Substitutions in a 66-residue minibinder modelled against a DUF1307 domain-containing protein

The target is a DUF1307 domain-containing protein, and the binder is a minibinder of 66 residues. The two sequences are given first.

Target sequence: MKKFLLVSVCLLALTACSQGQQGKGTTNASSKQEATQTKKEQVQNKTFVSDLGDHHQNKIQIGYKKDEIVSFTFLSFEPISSDLQDMDLSELKEIYQEELEHSDIYKSLNGKPGLSFRIQISKDKQSYAKVLQADFSKIKKDEFASIYGDQGEEERAEFKKYLNGKPQDLFTYFKDQGLKEEK
Starting binder sequence: MRAARRRERARRRLRRYARLARAMPPFDRRFWILFNSAAIRRLLRRAPDLTPEEVRRILRELFPRA

Structure prediction before any mutation:
């Protein structure tokens, strides 16, 4: 009884944030060369996959610099219903986006600065993903880690530690959990 | 009747969700549950003839730490 309620309370705790300002890039183009150098040198990406069979799959994408994690993306892939597979991509996105917008997590978290939700359709149109992305230039790592789960205080503390630590330690932690690195 | 068929489908879907949750790495399960909690609640409502023991078993598989 309380366990199910506590999962809901975790979701409710996340409703405290309303739609924030998504960063509009204010123009700072003092030099193309500086912007180009900064962009090229700093952010790498790594993806971890959990293949669950029957077109079910999870992916975690980590954006990172040498010593710092800068973004976290969770993707939950599921099969597209066979009665929808004849639709074009824009129609499929609209249908699944509407479903996402009716979810409790979207209603409680959408609009929070640094968090975004989207639908991603696979190229072969056999699966779609519900996607949550965190940008740590806009949401604090500790705040994002608290979304992970209320009843999992030890696990939340672990995730918080790894988000604030060296990227390689987080990668090892995911591999120890059974996720496989995608090349 | 027709209500019985709806309840049977809901039970099958709940069991599938429980199997998926058990098969995935523990880390994934928390985020996956966050995306699917509303759907799981709807399915629980559609299958009201589940015994308390069946509900507890499904919930343990979906939320193994709770």
């Amino acid at each position: 009884m309380k366990k199910f309620l506590l999962v809901s309370v975790c979701l409710l705790a996340l409703t405290a944030c309303s739609q924030g300002q998504q960063g509009k890039g204010t123009t700072n183009a003092s030099s193309k060369q500086e912007a180009t150098q900064t962009k090229k040198e700093q952010v790498q990406n790594k993806t971890f996959v959990s293949d669950l069979g029957d077109h079910h799959q999870n992916k975690i994408q980590i954006g990172y610099k040498k010593d710092e994690i800068v973004s976290f993306t969770f993707l939950s892939f599921e099969p597209i219903s066979s009665d929808l597979q004849d639709m074009d991509l824009s129609e499929l996105k609209e249908i699944y986006q509407e479903e996402l917008e009716h979810s409790d997590i979207y209603k409680s978290l959408n609009g929070k600065p640094g968090l975004s939700f989207r639908i991603q359709i696979s190229k072969d149109k056999q699966s779609y993903a519900k996607v949550l992305q965190a940008d740590f230039s806009k949401i604090k790592k500790d705040e994002f880690a608290s979304i992970y789960g209320d009843q999992g205080e030890e696990e939340r503390a672990e995730f918080k530690k790894y988000l604030n630590g060296k990227p390689q330690d987080l990668f090892t932690y995911f591999k120890d959990q059974g996720l496989k690195e995608e090349k | 009747m027709r209500a019985a068929r709806r309840r049977e489908r809901a039970r099958r879907r709940l069991r599938r969700y429980a199997r998926l949750a058990r098969a995935m790495p523990p880390f994934d399960r928390r985020f996956w549950i966050l995306f699917n909690s509303a759907a799981i609640r709807r399915l629980l409502r559609r299958a009201p003839d589940l015994t308390p023991e069946e509900v507890r078993r499904i919930l343990r598989e979906l939320f193994p730490r709770a």

The site on the target combined a greasy centre with a polar rim. Strand residues I60, F72, F74 and L132 and helix residues F144, Y148, F159 and F174 supplied most of the hydrophobic surface. Around them lay S50, H56, N58, S76, E78 and K130, with acidic D104 and E155 on nearby helices. The binder covered this site mainly with its second helix, helped by the first helix and the loop between them. Its third helix made little contact. All structures and effects described here were computed; no experiment has yet checked them.

The first variant combined L34E and L59F. In the starting design, binder L34 on helix 2 packed against target I105, while L59 on helix 3 had no steady contact. The pair was predicted to be tolerated, with binding about unchanged, so the starting design remained the best design so far. E34 still packed on I105 and gained a backbone hydrogen bond with D104, but its negative charge sat near that of D150. Such offsetting effects may explain the neutral result.

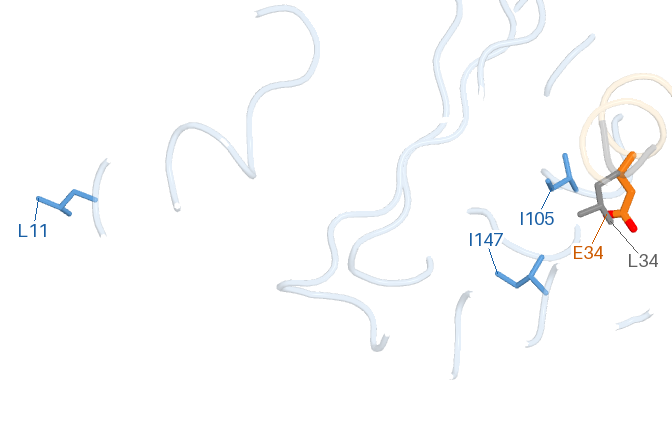
Close-up of L34E near target residues I105 and I147, with the old side chain in gray, the new one in orange and the target's residues in blue. Throughout, dashed lines are the polar contacts of just the one model drawn; the description keeps to bonds found in a majority of the models.

The next variant carried F31E and N36K. Binder F31 sat in the middle of helix 2 against F72, F74, L132, F144, Y148 and F159 of the target; N36 lay near E78 and K130 with only slight contact. The modelled interface deteriorated severely, and the starting design was kept. No reliable binding pose was obtained, so new contacts could not be read. A likely contributor is the placing of a charged glutamate in a largely aromatic pocket, though N36K was changed at the same time.

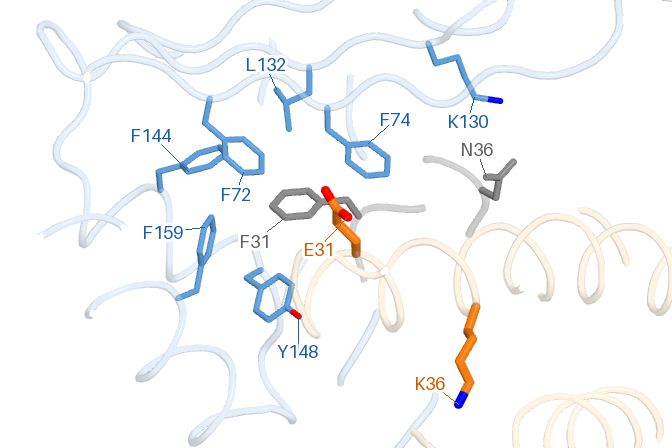
Close-up of F31E and N36K, the variant laid onto the earlier design's pose, with target residues including F72, F74, K130, Y148 and F159.

M24H and R41I were then combined. Binder M24, in the loop after helix 1, packed on target L52, and R41, late in helix 2, formed a salt bridge with D104. This pair was predicted to be strongly damaging, and the starting design stayed in place. H24 kept the packing on L52 and added a hydrogen bond to N58, whereas I41 made no steady contact. Loss of the charge pairing with D104 is the plainest candidate cause, but the two substitutions were not separated.

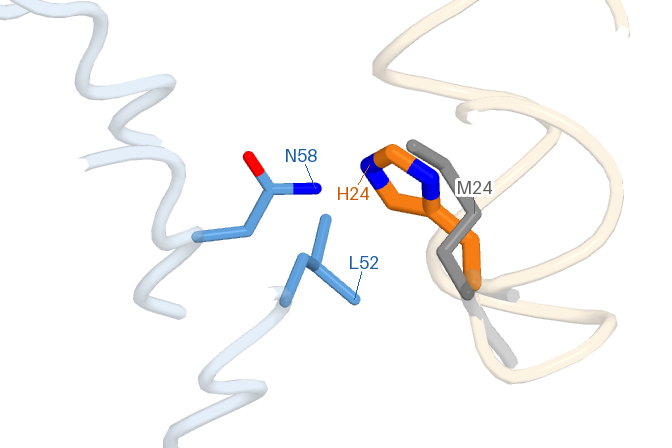
Close-up of M24H beside target residues L52 and N58.

In the following variant, F27V was paired with E61A. Binder F27, at the start of helix 2, packed on I60, F72, Y148, F159, Y173, F174 and Q177, and its backbone hydrogen-bonded to Q177. E61 on helix 3 had no steady contact. The variant was predicted to improve binding, and both substitutions were carried forward. V27 kept the backbone hydrogen bond and packed only on I60, F174 and Q177, while nearby P26 came to rest on Q177. The contact list alone does not explain a gain from a smaller side chain; valine may simply fit this spot with less crowding.

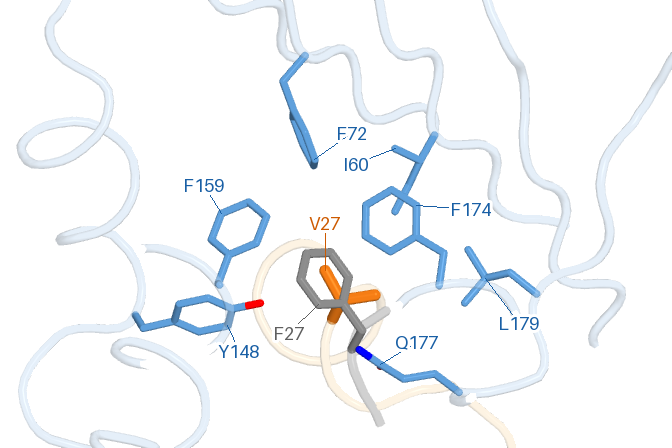
Close-up of F27V with target residues I60, F72, Y148, F159, F174, Q177 and L179.

On this new background came P25E with L62R. Binder P25, in the loop, packed on S50, Q177 and L179, and L62 on helix 3 only grazed Q151. The modelled interface deteriorated severely, and the design with V27 and A61 was retained. The model gave no dependable pose from which to read contacts. Glutamate's charge may be poorly suited to a spot beside L179, but L62R could also have contributed.

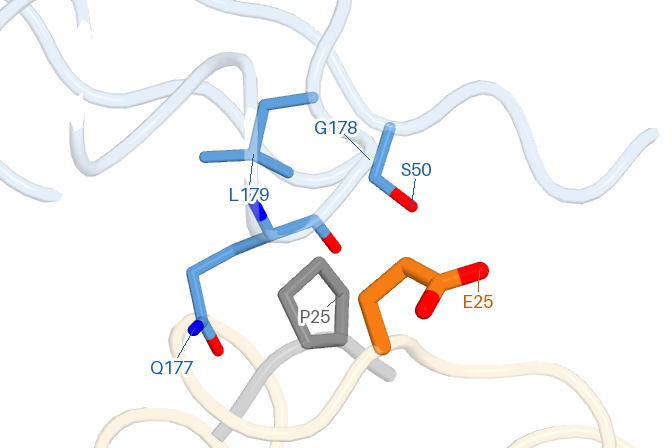
Close-up of P25E with target residues S50, Q177, G178 and L179.

A23E and N36Y were introduced together next. Binder A23, near the end of helix 1, made only marginal contact with L52, and N36 on helix 2 hydrogen-bonded to K130. The variant was predicted to be advantageous, and E23 and Y36 joined V27 and A61 in the best design so far. E23 touched L52 as lightly as before. Y36 hydrogen-bonded to S76 and packed on S76, E78 and K130; elsewhere, Y17 gained a hydrogen bond to E78 and W32 packed on F74, while P26 left Q177. The larger, aromatic yet polar tyrosine plausibly suits this mixed surface better than asparagine, although A23E was not tested apart from it.

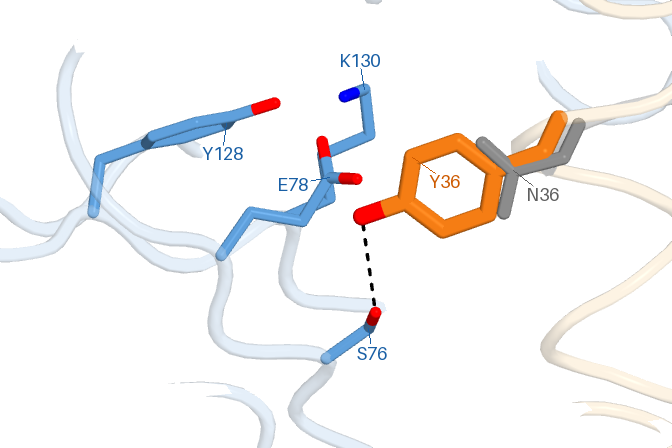
Close-up of N36Y with target residues S76, E78, Y128 and K130.

Position 34 was revisited with L34G, alongside R22E. Binder L34 packed on I105, and R22 on helix 1 had no steady contact. Binding was predicted to be essentially unaltered, so the best design so far did not change. G34 gave up the side-chain packing but formed backbone hydrogen bonds with D104 and I105. These may have compensated for the missing leucine. E22 remained without steady contact.

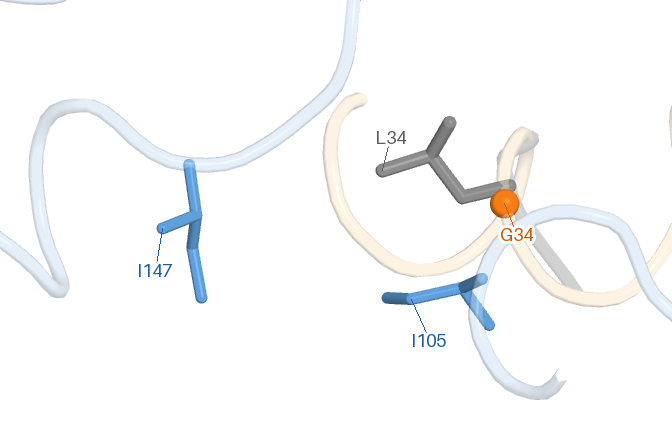
Close-up of L34G with target residues I105 and I147.

The next pair was R30P and W32M, both on helix 2. Binder R30 packed on Y148 and formed a salt bridge with E155; W32 packed on F74. The modelled interface deteriorated, and both original residues were kept. P30 still packed on Y148 but lost the salt bridge, and M32 still packed on F74. Nearby, F35 lost its packing on V131 and L132, and Y36 its packing on S76. Methionine lacks tryptophan's broad aromatic surface, which may have mattered, but this pair alone could not assign the loss.

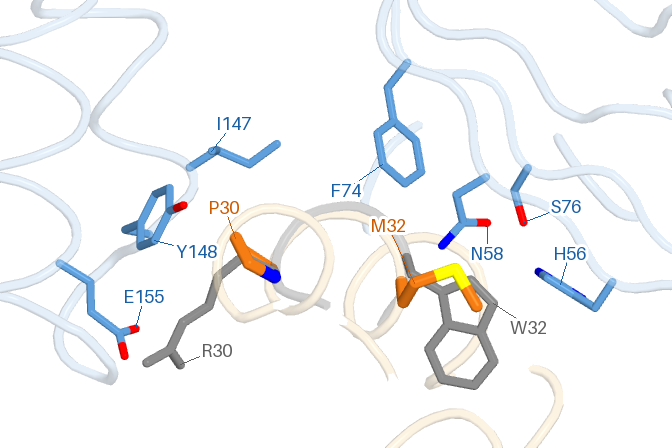
Close-up of R30P and W32M with target residues including F74, S76, Y148 and E155.

L34G appeared again, this time with R60E. As before, L34 packed on I105, while R60 on helix 3 had no steady contact with the target. The change was predicted to be tolerated, without a meaningful shift in binding, and was not carried forward. G34 again formed backbone hydrogen bonds with D104 and I105, and F35 additionally packed on S76. The repeated result fits the idea that backbone contacts can stand in for leucine packing here.

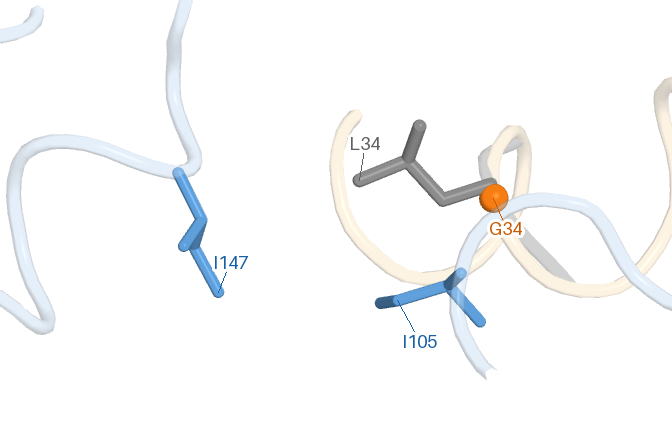
Close-up of L34G, here made together with R60E, with target residues I105 and I147.

D28Q was combined with R30P. Binder D28, near the start of helix 2, hydrogen-bonded to S50 and N58 and packed on N58 and F74; R30 again contributed packing on Y148 and a salt bridge with E155. Predicted binding stayed about level, and the best design so far was left as it was. Q28 preserved both hydrogen bonds and also reached I60. P30 packed on Y148 and Q151 without the salt bridge. Because R30P was tolerated here, W32M becomes the likelier source of the earlier loss with that proline.

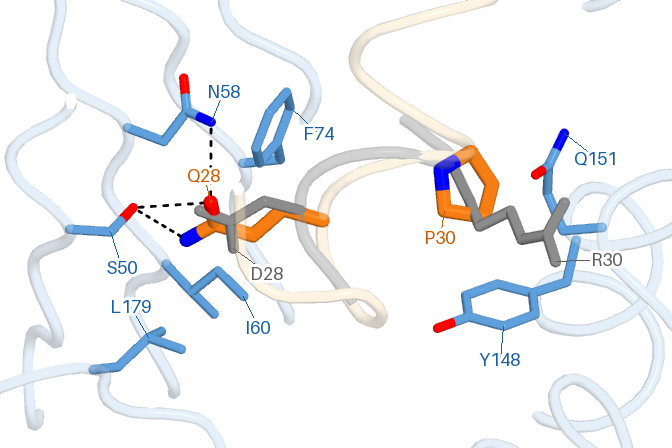
Close-up of D28Q and R30P with target residues including S50, N58, I60, F74 and Y148.

Y36P was then made with P64R. Binder Y36 hydrogen-bonded to S76 and packed on S76, E78 and K130, whereas P64, near the chain end, barely reached Q151. The pair was predicted to be severely damaging, and Y36 and P64 were retained. Neither new residue made steady contact. The binder shifted in its pose, with R13 forming salt bridges to E78 and E99 and V27 losing I60 and F159. Proline has neither the aromatic ring nor the hydroxyl of tyrosine, a probable factor in the loss.

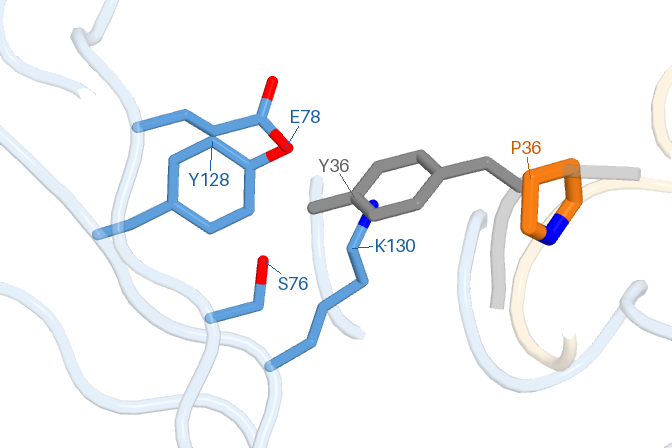
Close-up of Y36P with target residues S76, E78, Y128 and K130.

At the same position, Y36N restored the starting residue, now together with P64K. The tyrosine's contacts with S76, E78 and K130 were again at stake, along with P64's faint contact with Q151. This variant was predicted to impair binding, and tyrosine was kept. N36 hydrogen-bonded to K130 but lost the packing, W32 no longer packed on F74, and K64 made no steady contact. The smaller asparagine probably covers too little of this surface, an inference in line with the earlier gain from N36Y.

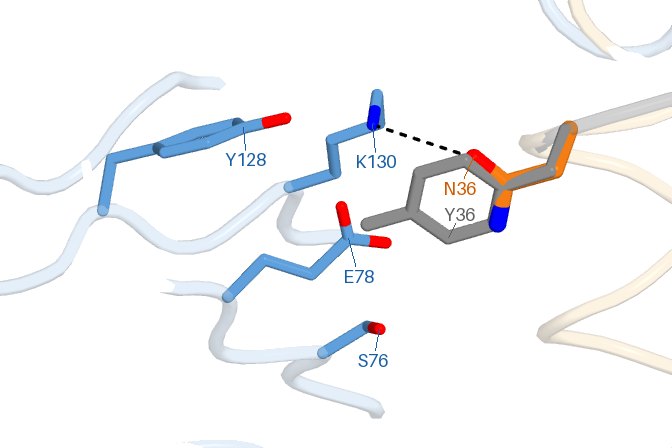
Close-up of Y36N with target residues S76, E78, Y128 and K130.

The next variant joined L20A to A38H. Binder L20 on helix 1 packed on L52 and H56; A38 on helix 2 made slight contact with H102 and D104. The modelled interface deteriorated, leaving the best design so far in place. A20 hardly reached L52 or H56, although H38 now packed on H102 and W32 on H56. Loss of leucine's hydrophobic bulk is a reasonable explanation, but A38H was not examined alone.

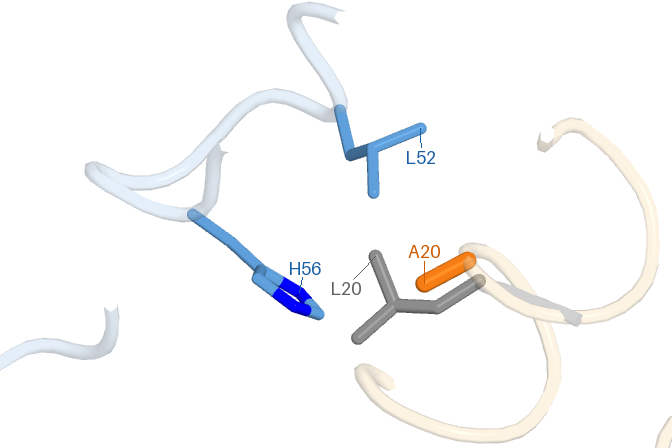
Close-up of L20A with target residues L52 and H56.

R16K and P25S followed. Binder R16 on helix 1 packed on H56, and P25 on S50, Q177 and L179. The pair was predicted to be tolerated, with no clear change in binding, so neither substitution was adopted. K16 maintained the packing on H56. S25 packed on G178 and L179, but V27 lost its backbone hydrogen bond to Q177 and its packing on I60 and F159. Small, uncharged serine may be easier to place beside L179 than glutamate was.

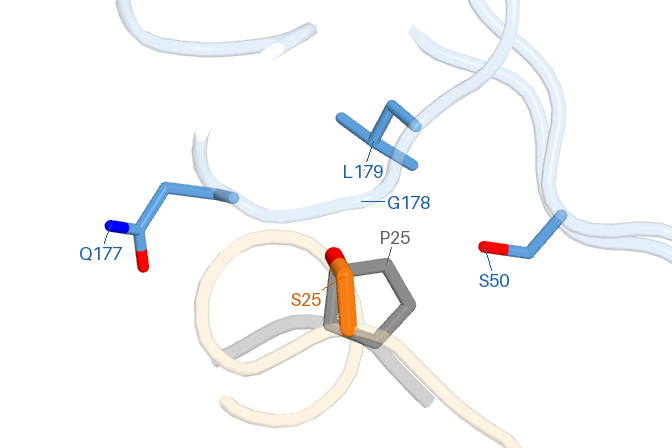
Close-up of P25S with target residues S50, Q177, G178 and L179.

D28E was tested with A66D. Binder D28 held its hydrogen bonds to S50 and N58, while A66, the last residue, only brushed Q151. Predicted binding was nearly the same as before, and D28 and A66 were retained. E28 kept both hydrogen bonds and packed on N58, I60, F74 and L179; D66 made no steady contact. As with glutamine, the preserved polar contacts probably account for the tolerance.

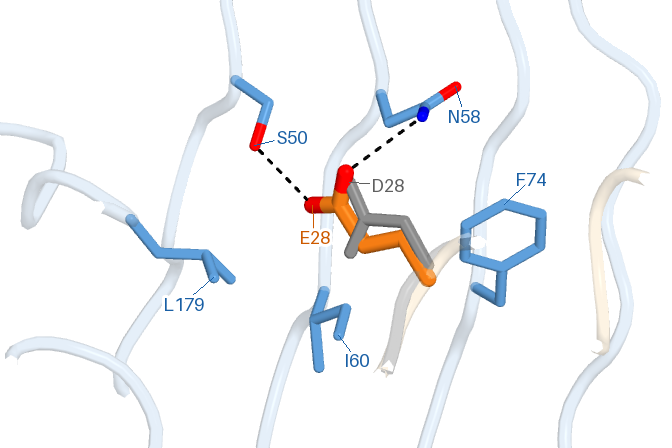
Close-up of D28E with target residues S50, N58, I60, F74 and L179.

M24P was paired with R30K. Binder M24 packed on L52, and R30 packed on Y148 and formed its salt bridge with E155. The modelled interface deteriorated drastically, and methionine and arginine were kept. No trustworthy pose emerged, so neither new residue's contacts could be judged. Since lysine keeps the positive charge at position 30 and proline was tolerated there, suspicion falls on M24P, whose side chain is shorter and more rigid.

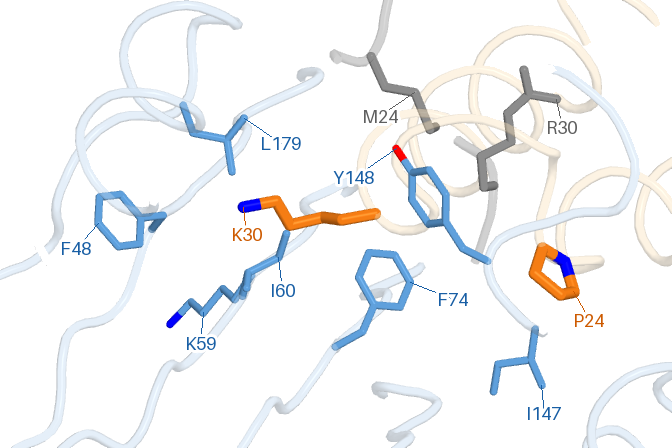
Close-up of M24P and R30K, the variant laid onto the earlier design's pose, with target residues including I60, F74, Y148 and L179.

Two aromatic residues were replaced in Y17N with F31L. Binder Y17 on helix 1 hydrogen-bonded to and packed on E78, and F31 filled the pocket of F72, F74, L132, F144, Y148 and F159. The variant was predicted to impair binding, and both aromatic residues were retained. N17 made no steady contact, and L31 packed only on F72 and F74. The pose shifted, bringing R9 and R13 into new salt bridges with D83, E78 and E99. Leucine is hydrophobic but lacks phenylalanine's aromatic ring, which may explain part of the loss; Y17N may explain the rest.

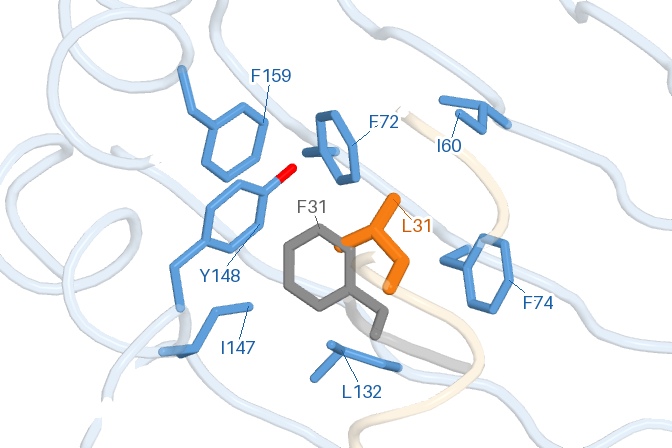
Close-up of F31L with target residues including F72, F74, L132, Y148 and F159.

The last variant combined M24R and D28A. Binder M24 packed on L52, and D28 hydrogen-bonded to S50 and N58. The pair was predicted to be strongly damaging and was not adopted. R24 packed on L52 and N58, hydrogen-bonded to N58 and formed a salt bridge with E78. A28 packed only on N58, and W32 left F74. Alanine cannot replace aspartate's side-chain hydrogen bonds, a likely contributor given that glutamine and glutamate kept them and were tolerated.

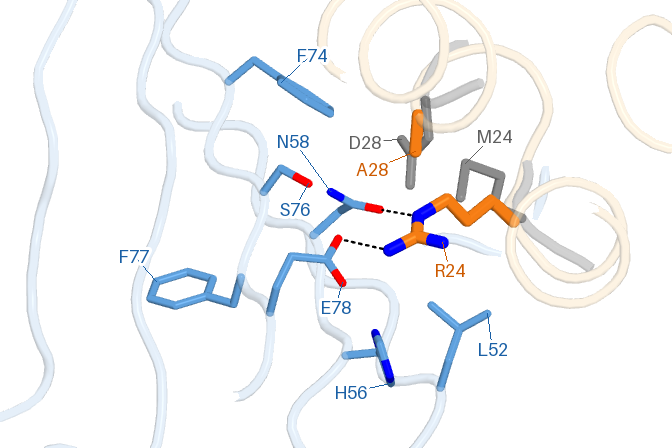
Close-up of M24R and D28A with target residues including L52, N58, F74, S76 and E78.

The best design overall therefore carried A23E, F27V, N36Y and E61A, and its predicted binding was far better than that of the starting design.

Final binder sequence: MRAARRRERARRRLRRYARLAREMPPVDRRFWILFYSAAIRRLLRRAPDLTPEEVRRILRALFPRA

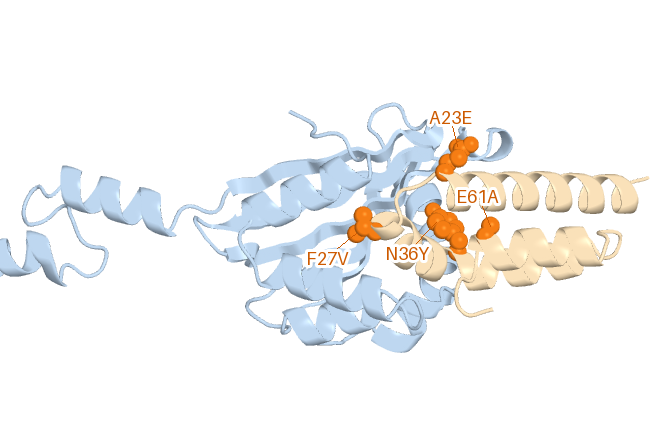
The whole final complex, with the target in pale blue, the binder in pale orange and the side chains that differ from the start shown as orange spheres.

Taken together, the predictions favor a binder whose second helix fills the target's greasy centre and meets its polar rim. F31 should stay a large aromatic residue facing F72, F74, L132, F144, Y148 and F159: glutamate and leucine there both accompanied losses, though never alone. Valine at position 27 accompanied a gain over phenylalanine, so more bulk is not always better. W32 is best kept aromatic against F74. Position 36 favors tyrosine, which combines a ring with a hydroxyl beside S76, E78 and K130; asparagine and proline both came with poorer predictions. Position 28 needs a side chain able to hydrogen-bond to S50 and N58, as aspartate, glutamate and glutamine can.

On helix 1, L20 appears useful for its hydrophobic cover of L52 and H56, and Y17 for its contacts with E78. M24 is best left alone, since histidine, proline and arginine all appeared in strongly damaging pairs, even when new polar contacts formed. At position 25, proline or serine is preferable to glutamate. R41 probably helps by pairing with D104, although its loss was seen only alongside M24H. Position 34 is more forgiving, accepting glutamate or glycine, and position 30 accepted proline in one pairing. What to avoid, then, is charge in the aromatic pocket, loss of the hydrogen bonds at position 28, and trimming of the side chains that cover L52, F74 and the S76–K130 edge. Substitutions on helix 3 offered little evident contact with the target, and their separate effects remain unresolved.